# Fitting a nanobody to a Hymenobacter DUF6984 protein

The target is a DUF6984 family protein from Hymenobacter, or possibly one domain of it. The binding site spans several strands and nearby loops, where aromatic and aliphatic side chains lie among charged ones.

Target sequence: MSRPLTAKEHFLVTLLLTGTAYADQLLPCLSEQRVTEMGDGSMGSVQFYPPSVNAERRFGDAVAEVWLKDEDGMSVLVTLLVDQHGQLHELDVWKVDFSPTVNLQIPSCN

The binder is a 114-residue nanobody whose recognition loops are CDR1, CDR2 and CDR3.

Starting sequence: QVQLVETGGGLVQPGGSLRLSCTASGFIFSRFRMTWYRQAPGKQRELVAVILADGSFANYTDSVRGRFTISRDNTKNMVYLQMNSLKPEDTAVYYCNVRYLNSWGQGTQVTVSS

Predicted structure:
């Protein structure tokens, strides 16, 4: 079952969209977005769910990525993807040792 | 269209070595990190190794660390898995994968018989 973005996911997607060509069209729609969790071993990847469109969705572009640290000190690469139509596709979260993400450390906006 | 073709599998004795190759086409290979997965009979497919797009960083699941080495050649659109000190538990079909494109090869069988 799909769910809305969590506050942390919302912040990460906002961070990754800001300054890109996708920002103007995608930022206003984030609160309406729904995601499903991917079976990635609890690293935290989610796929954006478009329930009103049943057309095949494919990778279009990797919009941006950022290196973060998990609470255990391990590096995590977070990548925002759009589909072939420029719509949100996936927020990929890859922890370099493949272990579950404990508490991903988000930079403050200070 | 995306294609991934694994080669180099075979039958080896415990302690032996194999080098797997994966040839990629249909996408800009140098922009994507690549992974190796394996699937043993009756088991779920598991991550084995990952290498970043530029080859600057690689990592491994614990059971193969120190024995397997992933590498890539962006001029040939190839990713490799050097497998040393093979054990019976390494027996599996090995797949290369580019996750963002949801694309898999046919796999190559590795059998380590004791």
């Amino acid at each position: 079952m799909s769910r809305p973005l969590t506050a942390k996911e919302h912040f990460l997607v906002t961070l990754l969209l800001t300054g890109t060509a996708y920002a103007d069209q995608l930022l206003p729609c984030l609160s309406e977005q729904r995601v499903t969790e991917m079976g990635d071993g609890s690293m935290g990847s989610v796929q954006f769910y478009p329930p009103s469109v049943n057309a095949e969705r494919r990778f279009g572009d990797a919009v941006a990525e950022v290196w973060l640290k998990d609470e255990d000190g391990m590096s995590v690469l977070v990548t925002l993807l759009v589909d072939q139509h420029g719509q949100l596709h996936e927020l990929d979260v890859w922890k370099v040792d493949f272990s579950p993400t404990v508490n991903l450390q988000i930079p403050s906006c200070n | 269209q995306v294609q991934l073709v694994e080669t180099g599998g075979g039958l080896v004795q415990p302690g032996g070595s194999l080098r797997l190759s994966c040839t990629a086409s249909g996408f800009i290979f140098s922009r994507f990190r690549m992974t190796w997965y394996r699937q043993a009979p009756g088991k779920q497919r598991e991550l084995v190794a990952v290498i970043l797009a530029d080859g600057s960083f690689a990592n491994y699941t614990d059971s193969v660390r120190g024995r397997f080495t992933i590498s890539r050649d962006n001029t040939k659109n190839m990713v490799y898995l050097q497998m040393n000190s093979l054990k019976p538990e390494d027996t599996a079909v090995y797949y290369c994968n580019v996750r963002y494109l949801n694309s898999w090869g046919q796999g190559t069988q590795v059998t380590v018989s004791s």

All structures and outcomes here come from computation, not experiment. Residues are numbered sequentially along each chain, not by an antibody scheme. Each step mutates the parent, meaning the best design so far, and is compared with it.

## 1. R33→I

The binder's R33, in CDR1, forms a salt bridge with target D92 and rests against W94. Does R33→I damage the interface?

Yes, predicted binding suffers, and no reliable pose emerges. Isoleucine is hydrophobic enough for a tryptophan neighbor but cannot pair with aspartate, which probably explains the loss. The parent stays.

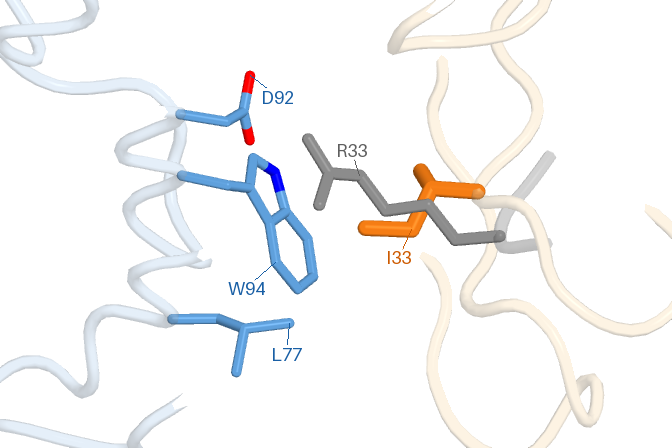
R33→I, with the old side chain in gray, the new one in orange, and target L77, D92 and W94 in blue. Only one of the repeated predictions is pictured each time, with dashes for its possible hydrogen bonds; the text goes by what most predictions agree on, which may be fewer bonds.

## 2. R33→W

With the same contacts to target D92 and W94 at stake, is the R33→W variant a weaker or stronger partner?

Weaker, the prediction suggests, and its placement is uncertain. Any stacking that tryptophan could offer apparently fails to replace arginine's charge and reach. R33 remains.

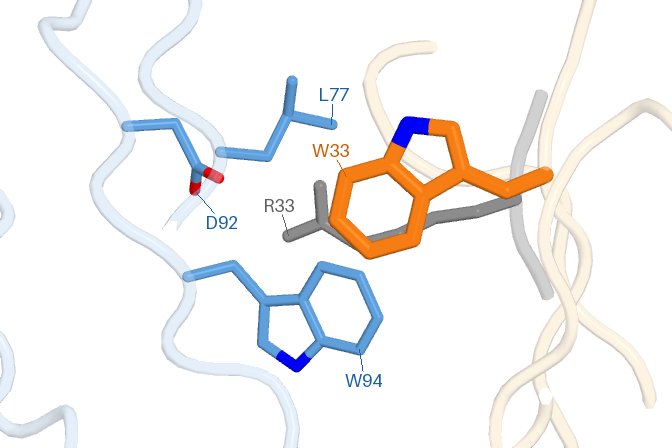
R33→W beside target L77, D92 and W94.

## 3. Y100→D

In CDR3, the binder's Y100 lies against target F59, L81 and D92, and hydrogen-bonds to D92. How does Y100→D rate?

Most likely harmful to predicted binding, with no dependable pose. Aspartate removes the ring and would put a negative charge near the target's D92, both plausible costs. It is dropped.

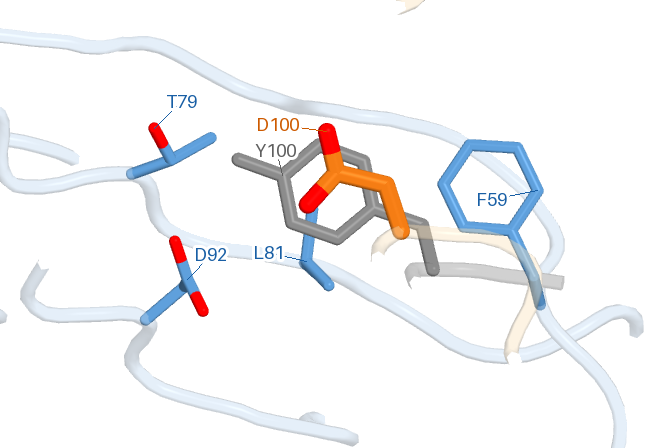
Y100→D laid onto the parent's pose, near target F59, T79, L81 and D92.

## 4. F32→V/N59→Y

The binder's F32, in CDR1, touches target F59. Its N59, in CDR2, touches target V96 and hydrogen-bonds to that residue's backbone. Is F32→V/N59→Y likely to strengthen binding?

Yes, it is predicted to, and this becomes the parent. V32 still meets target F59, now joined by the binder's F27, while Y59 lies against target V96 and D97. The hydrogen bonds from position 59 and from Y100 disappear. Broader packing may outweigh them, though neither mutation can be credited alone.

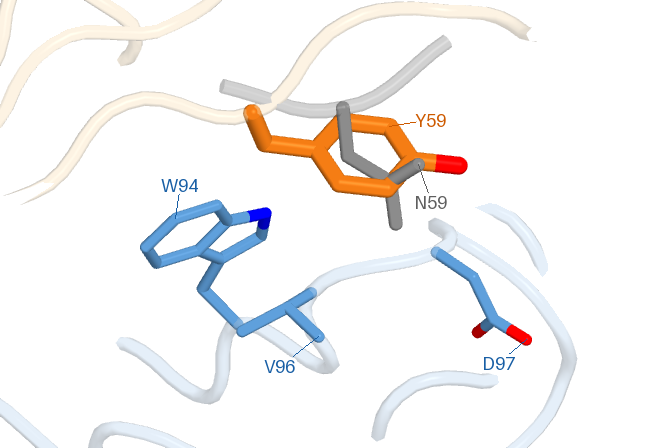
N59→Y beside target W94, V96 and D97.

## 5. L52→F/Y100→K

The binder's L52, in CDR2, contacts target W67 and W94, while Y100 contacts F59, L81 and D92. Does binding rise after L52→F/Y100→K?

No, it falls sharply in the prediction, and the pose is unresolved. Phenylalanine may crowd the tryptophans, and lysine lacks tyrosine's flat packing surface. Either could be responsible, and neither is kept.

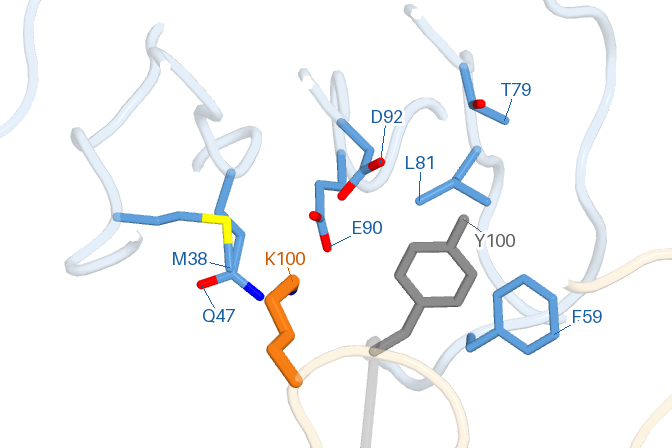
Y100→K laid onto the parent's pose, with target residues including F59, L81, E90 and D92.

## 6. R33→L/R99→S

The binder's R33 pairs with target D92 and leans on W94. R99, in CDR3, forms salt bridges with target E90 and D92, hydrogen-bonds to S45 and touches M38. Does R33→L/R99→S hurt the interface?

Yes, predicted binding suffers badly, with no trustworthy pose. Removing both arginines presumably leaves the acidic patch without charged partners, though their shares cannot be separated. The parent stands.

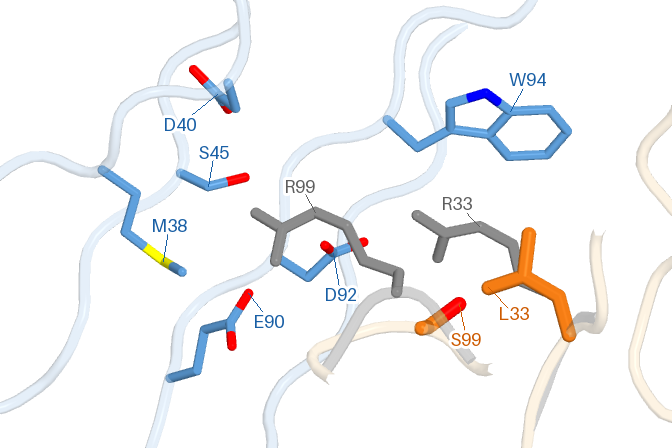
R33→L/R99→S laid onto the parent's pose, with target M38, D40, S45, E90, D92 and W94.

## 7. R33→Y/Y100→H

The binder's R33 and Y100 both meet target D92, with R33 also touching W94 and Y100 touching F59 and L81. Is R33→Y/Y100→H a weaker or stronger partner?

Much weaker, by the prediction, and it cannot be placed with confidence. Tyrosine cannot form the salt bridge, and histidine is smaller and more polar than the ring it replaces. Both may contribute, and the pair is discarded.

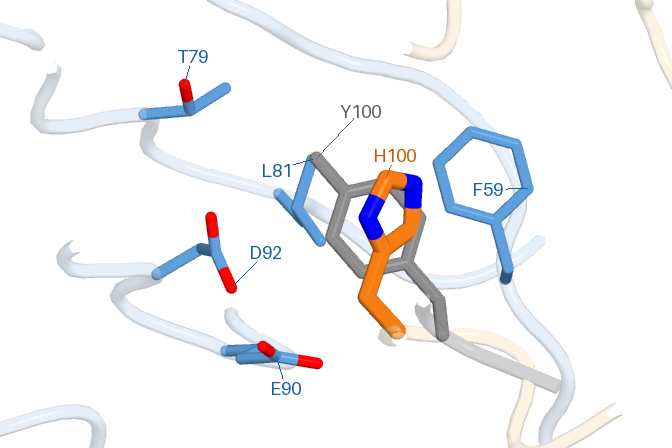
Y100→H among target F59, T79, L81, E90 and D92.

## 8. L52→T

The binder's L52 sits against target W67 and W94. How does L52→T rate on its own?

Highly beneficial to predicted binding, so it becomes the parent. T52 touches only W67 in this model, and the binder's F57 gains contact with W67 as well. The smaller side chain may let that neighboring ring settle against the tryptophan.

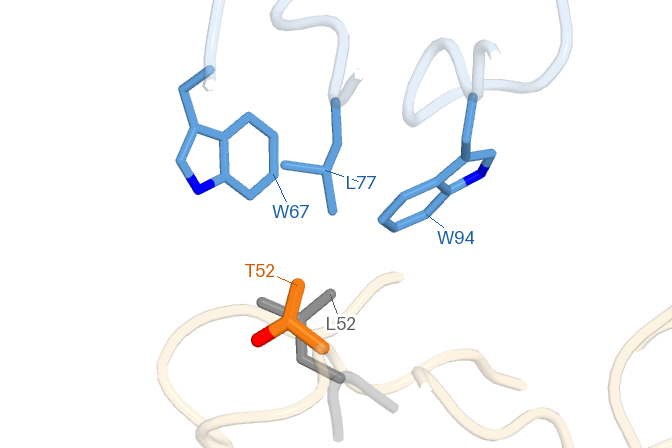
L52→T beside target W67, L77 and W94.

## 9. F57→S

The binder's F57, in CDR2, now covers target W67, W94 and V96. Is F57→S likely to strengthen binding?

No, it is predicted to weaken it greatly. Serine only grazes W67, and the binder's Y59 loses touch with target D97 and F98. The ring seems to cover the hydrophobic patch and support its neighbor's placement. F57 stays.

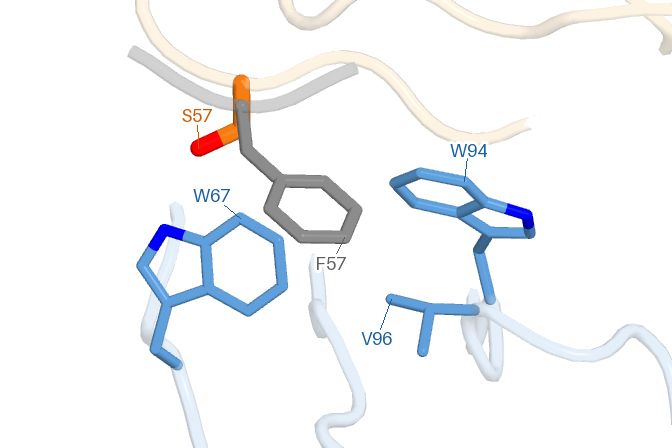
F57→S facing target W67, W94 and V96.

## 10. R31→Y

In CDR1, the binder's R31 forms a salt bridge with target D61. Does binding rise after R31→Y?

No, predicted binding drops steeply. Tyrosine merely brushes target A62, and the binder's L101 leaves target F59, although Y100 regains its hydrogen bond to D92. The lost charge pair probably anchors this edge of the site, and R31 is retained.

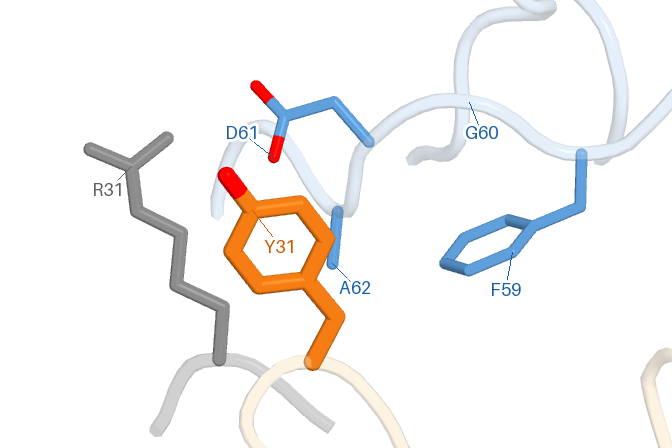
R31→Y near target F59, G60, D61 and A62.

## 11. V50→F/Y59→T

The binder's V50, in CDR2, nestles against target W94 and F98, while Y59 contacts V96, D97 and F98. Does V50→F/Y59→T damage the interface?

Yes, severely according to the prediction, which yields no credible pose. Phenylalanine may overfill valine's space, while threonine may cover too little of the target loop. The effects are entangled, and both mutations are dropped.

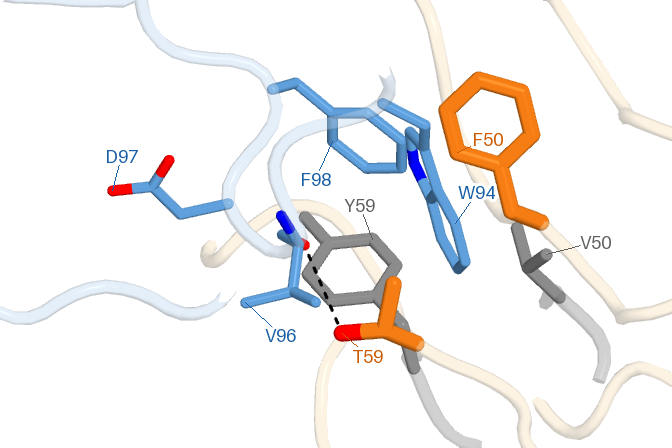
V50→F/Y59→T beside target W94, V96, D97 and F98.

## 12. R33→E

The binder's R33 still bridges to target D92 and lies against W94. Is the charge-reversed R33→E variant weaker or stronger?

Far weaker, the model suggests. Glutamate touches target L77 and W94 but sits close to the like charge of E65. The binder's R99 gains contact with target W94 and F98 while losing its E90 salt bridge, and F57 leaves W67. Every replacement tried at position 33 removes the positive charge, the likely common fault. R33 stays.

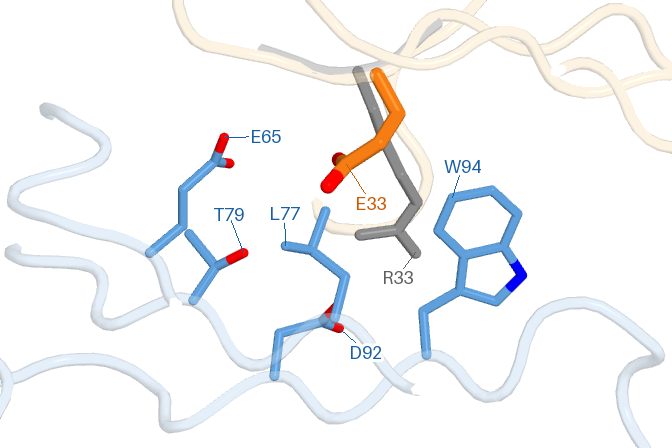
R33→E among target E65, L77, T79, D92 and W94.

## 13. F57→M

The binder's F57 spans target W67, W94 and V96. How does F57→M, which keeps a hydrophobic side chain, rate?

Harmful to predicted binding, though less so than serine. Methionine holds only W67, and the binder's Y59 again loses target D97 and F98. A flexible chain apparently cannot match a broad ring here, so the parent is unchanged.

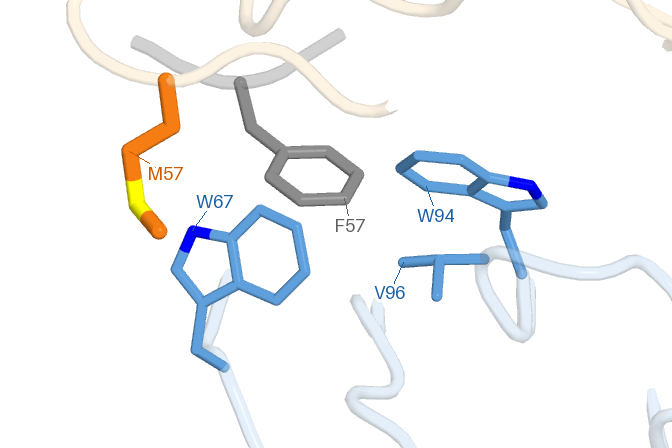
F57→M facing target W67, W94 and V96.

## 14. Y100→R

The binder's Y100 contacts target F59, L81 and D92, close to the acidic E90. Is Y100→R likely to strengthen binding?

No, the prediction is much weaker. Arginine does bridge to E90 and touch M38, but it abandons tyrosine's contacts. The binder's L101 also loses target F59, and Y59 loses target F98. A new salt bridge seems a poor trade for the ring's fit, and Y100 is kept.

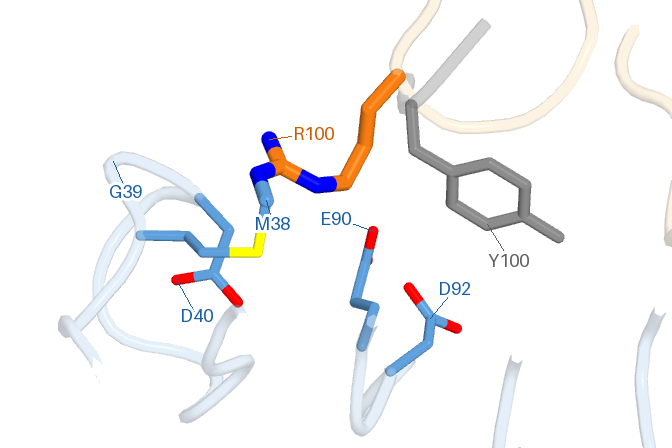
Y100→R with the old binder laid onto the new pose, near target M38, G39, D40, E90 and D92.

## 15. R31→W/V50→W

The binder's R31 pairs with target D61, and V50 touches W94 and F98. Does binding rise after R31→W/V50→W?

No, predicted binding plunges, and no pose is convincing. The D61 charge pair is forfeited, as in step 10, and tryptophan may be too bulky at position 50, though that is not tested alone. The parent holds.

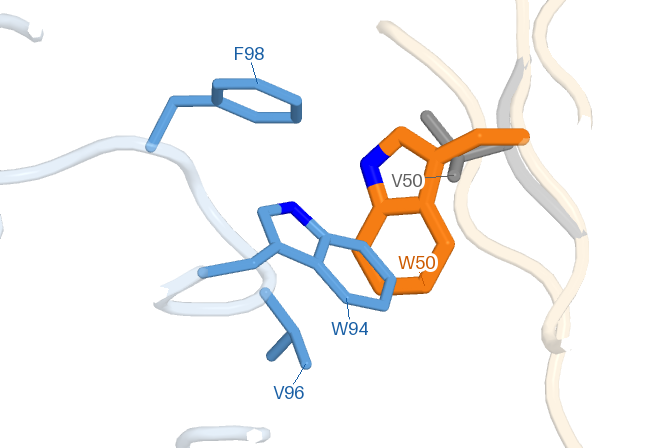
V50→W laid onto the parent's pose, against target W94, V96 and F98.

## 16. T52→I

The binder's T52 rests on target W67. Does T52→I harm the interface?

Yes, predicted binding declines. Isoleucine touches both W67 and W94, and Y100 recovers its hydrogen bond to target D92, but the binder's F27 loses target F59. These contacts do not clearly explain the decline. Since leucine also trails threonine, smaller size or polarity may suit this spot. T52 stays.

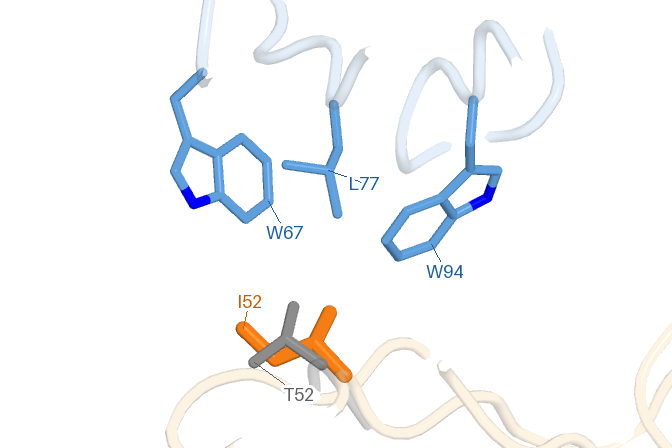
T52→I beside target W67, L77 and W94.

## 17. Y59→F

The binder's Y59 lies along target V96, D97 and F98. Is the Y59→F variant a weaker or stronger partner?

Apparently neither, as predicted binding is about the same. Phenylalanine keeps the same contacts, suggesting that the ring does the work and the hydroxyl adds little. The parent keeps tyrosine.

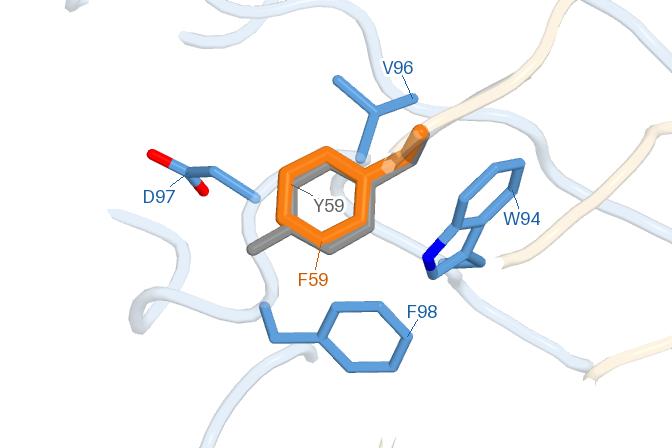
Y59→F beside target W94, V96, D97 and F98.

## 18. L101→D

The binder's L101, in CDR3, touches target F59. How does L101→D rate?

Beneficial in the prediction, and it becomes the parent. Aspartate only skims target R58 and F59. The binder's R99, however, gains a hydrogen bond to target S45 and packing against D92, and Y100 reaches E90, while Y59 loses V96. CDR3 may simply seat better. Attraction to R58 is possible, but no salt bridge appears.

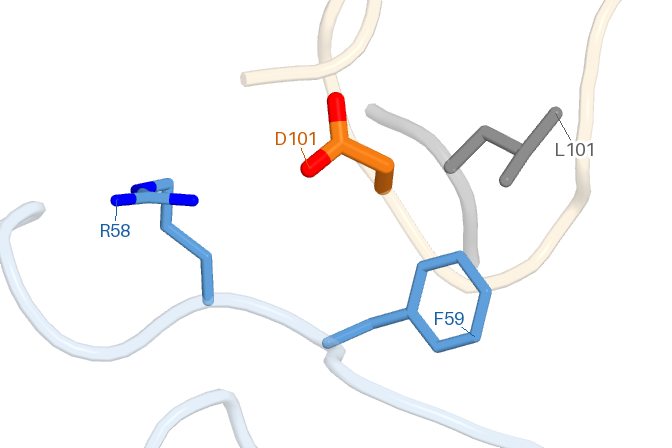
L101→D near target R58 and F59.

## 19. F57→Q

The binder's F57 continues to cover target W67, W94 and V96. Is F57→Q likely to strengthen binding?

No, it is predicted to weaken it. Glutamine keeps only W67, and the binder's Y59 gaining W94 and V96 does not compensate. Like serine and methionine, it probably covers too little of this patch. F57 is retained.

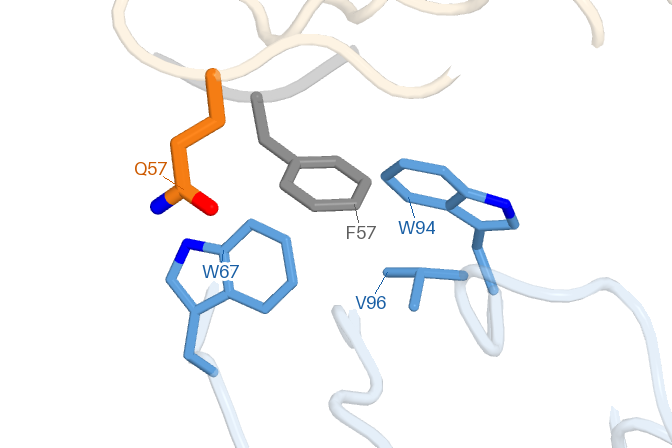
F57→Q facing target W67, W94 and V96.

## The resulting design

The best design is the one from step 18, carrying F32→V/L52→T/N59→Y/L101→D. It is predicted to bind far better than the starting nanobody, with a confidently modelled interface.

Final sequence: QVQLVETGGGLVQPGGSLRLSCTASGFIFSRVRMTWYRQAPGKQRELVAVITADGSFAYYTDSVRGRFTISRDNTKNMVYLQMNSLKPEDTAVYYCNVRYDNSWGQGTQVTVSS

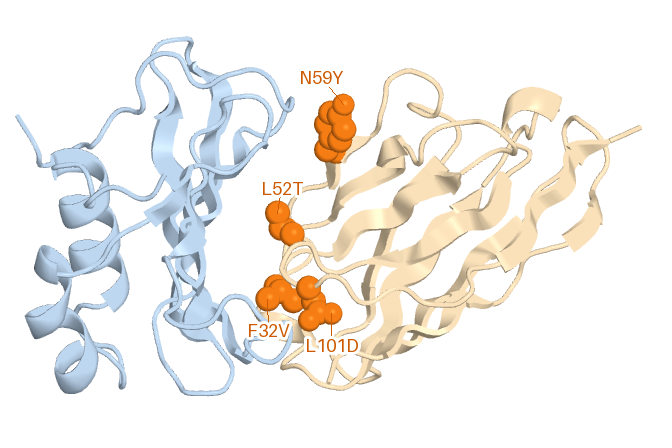
The final complex, with the target in pale blue, the binder in pale orange and the side chains that differ from the start as orange spheres.

## What does this target want from a binder?

The predictions favor positive charges facing the target's acids: binder R31 at D61, R33 at D92, and R99 at E90 and D92. The evidence is strongest for R33, while R99 is changed only alongside another mutation.

They also favor well-placed rings. The binder's F57 covers target W67, W94 and V96, and tyrosine or phenylalanine at position 59 lies along target D97 and F98. Binder Y100 links target F59 and L81 with the acidic patch, while F27, V32 and V98 also gather around target F59.

Compact side chains appear to suit the space by the target's tryptophans. Threonine is preferred at binder position 52, and V50 fits against W94 and F98, with the framework's L47 also meeting F98. At position 101, aspartate is favored over leucine despite little direct contact.

The predictions argue against neutralizing or reversing the arginines, giving up the ring at 57, placing a charge at 100, or enlarging 52. Bulky rings at 50 also look risky, though they appear only in paired mutations.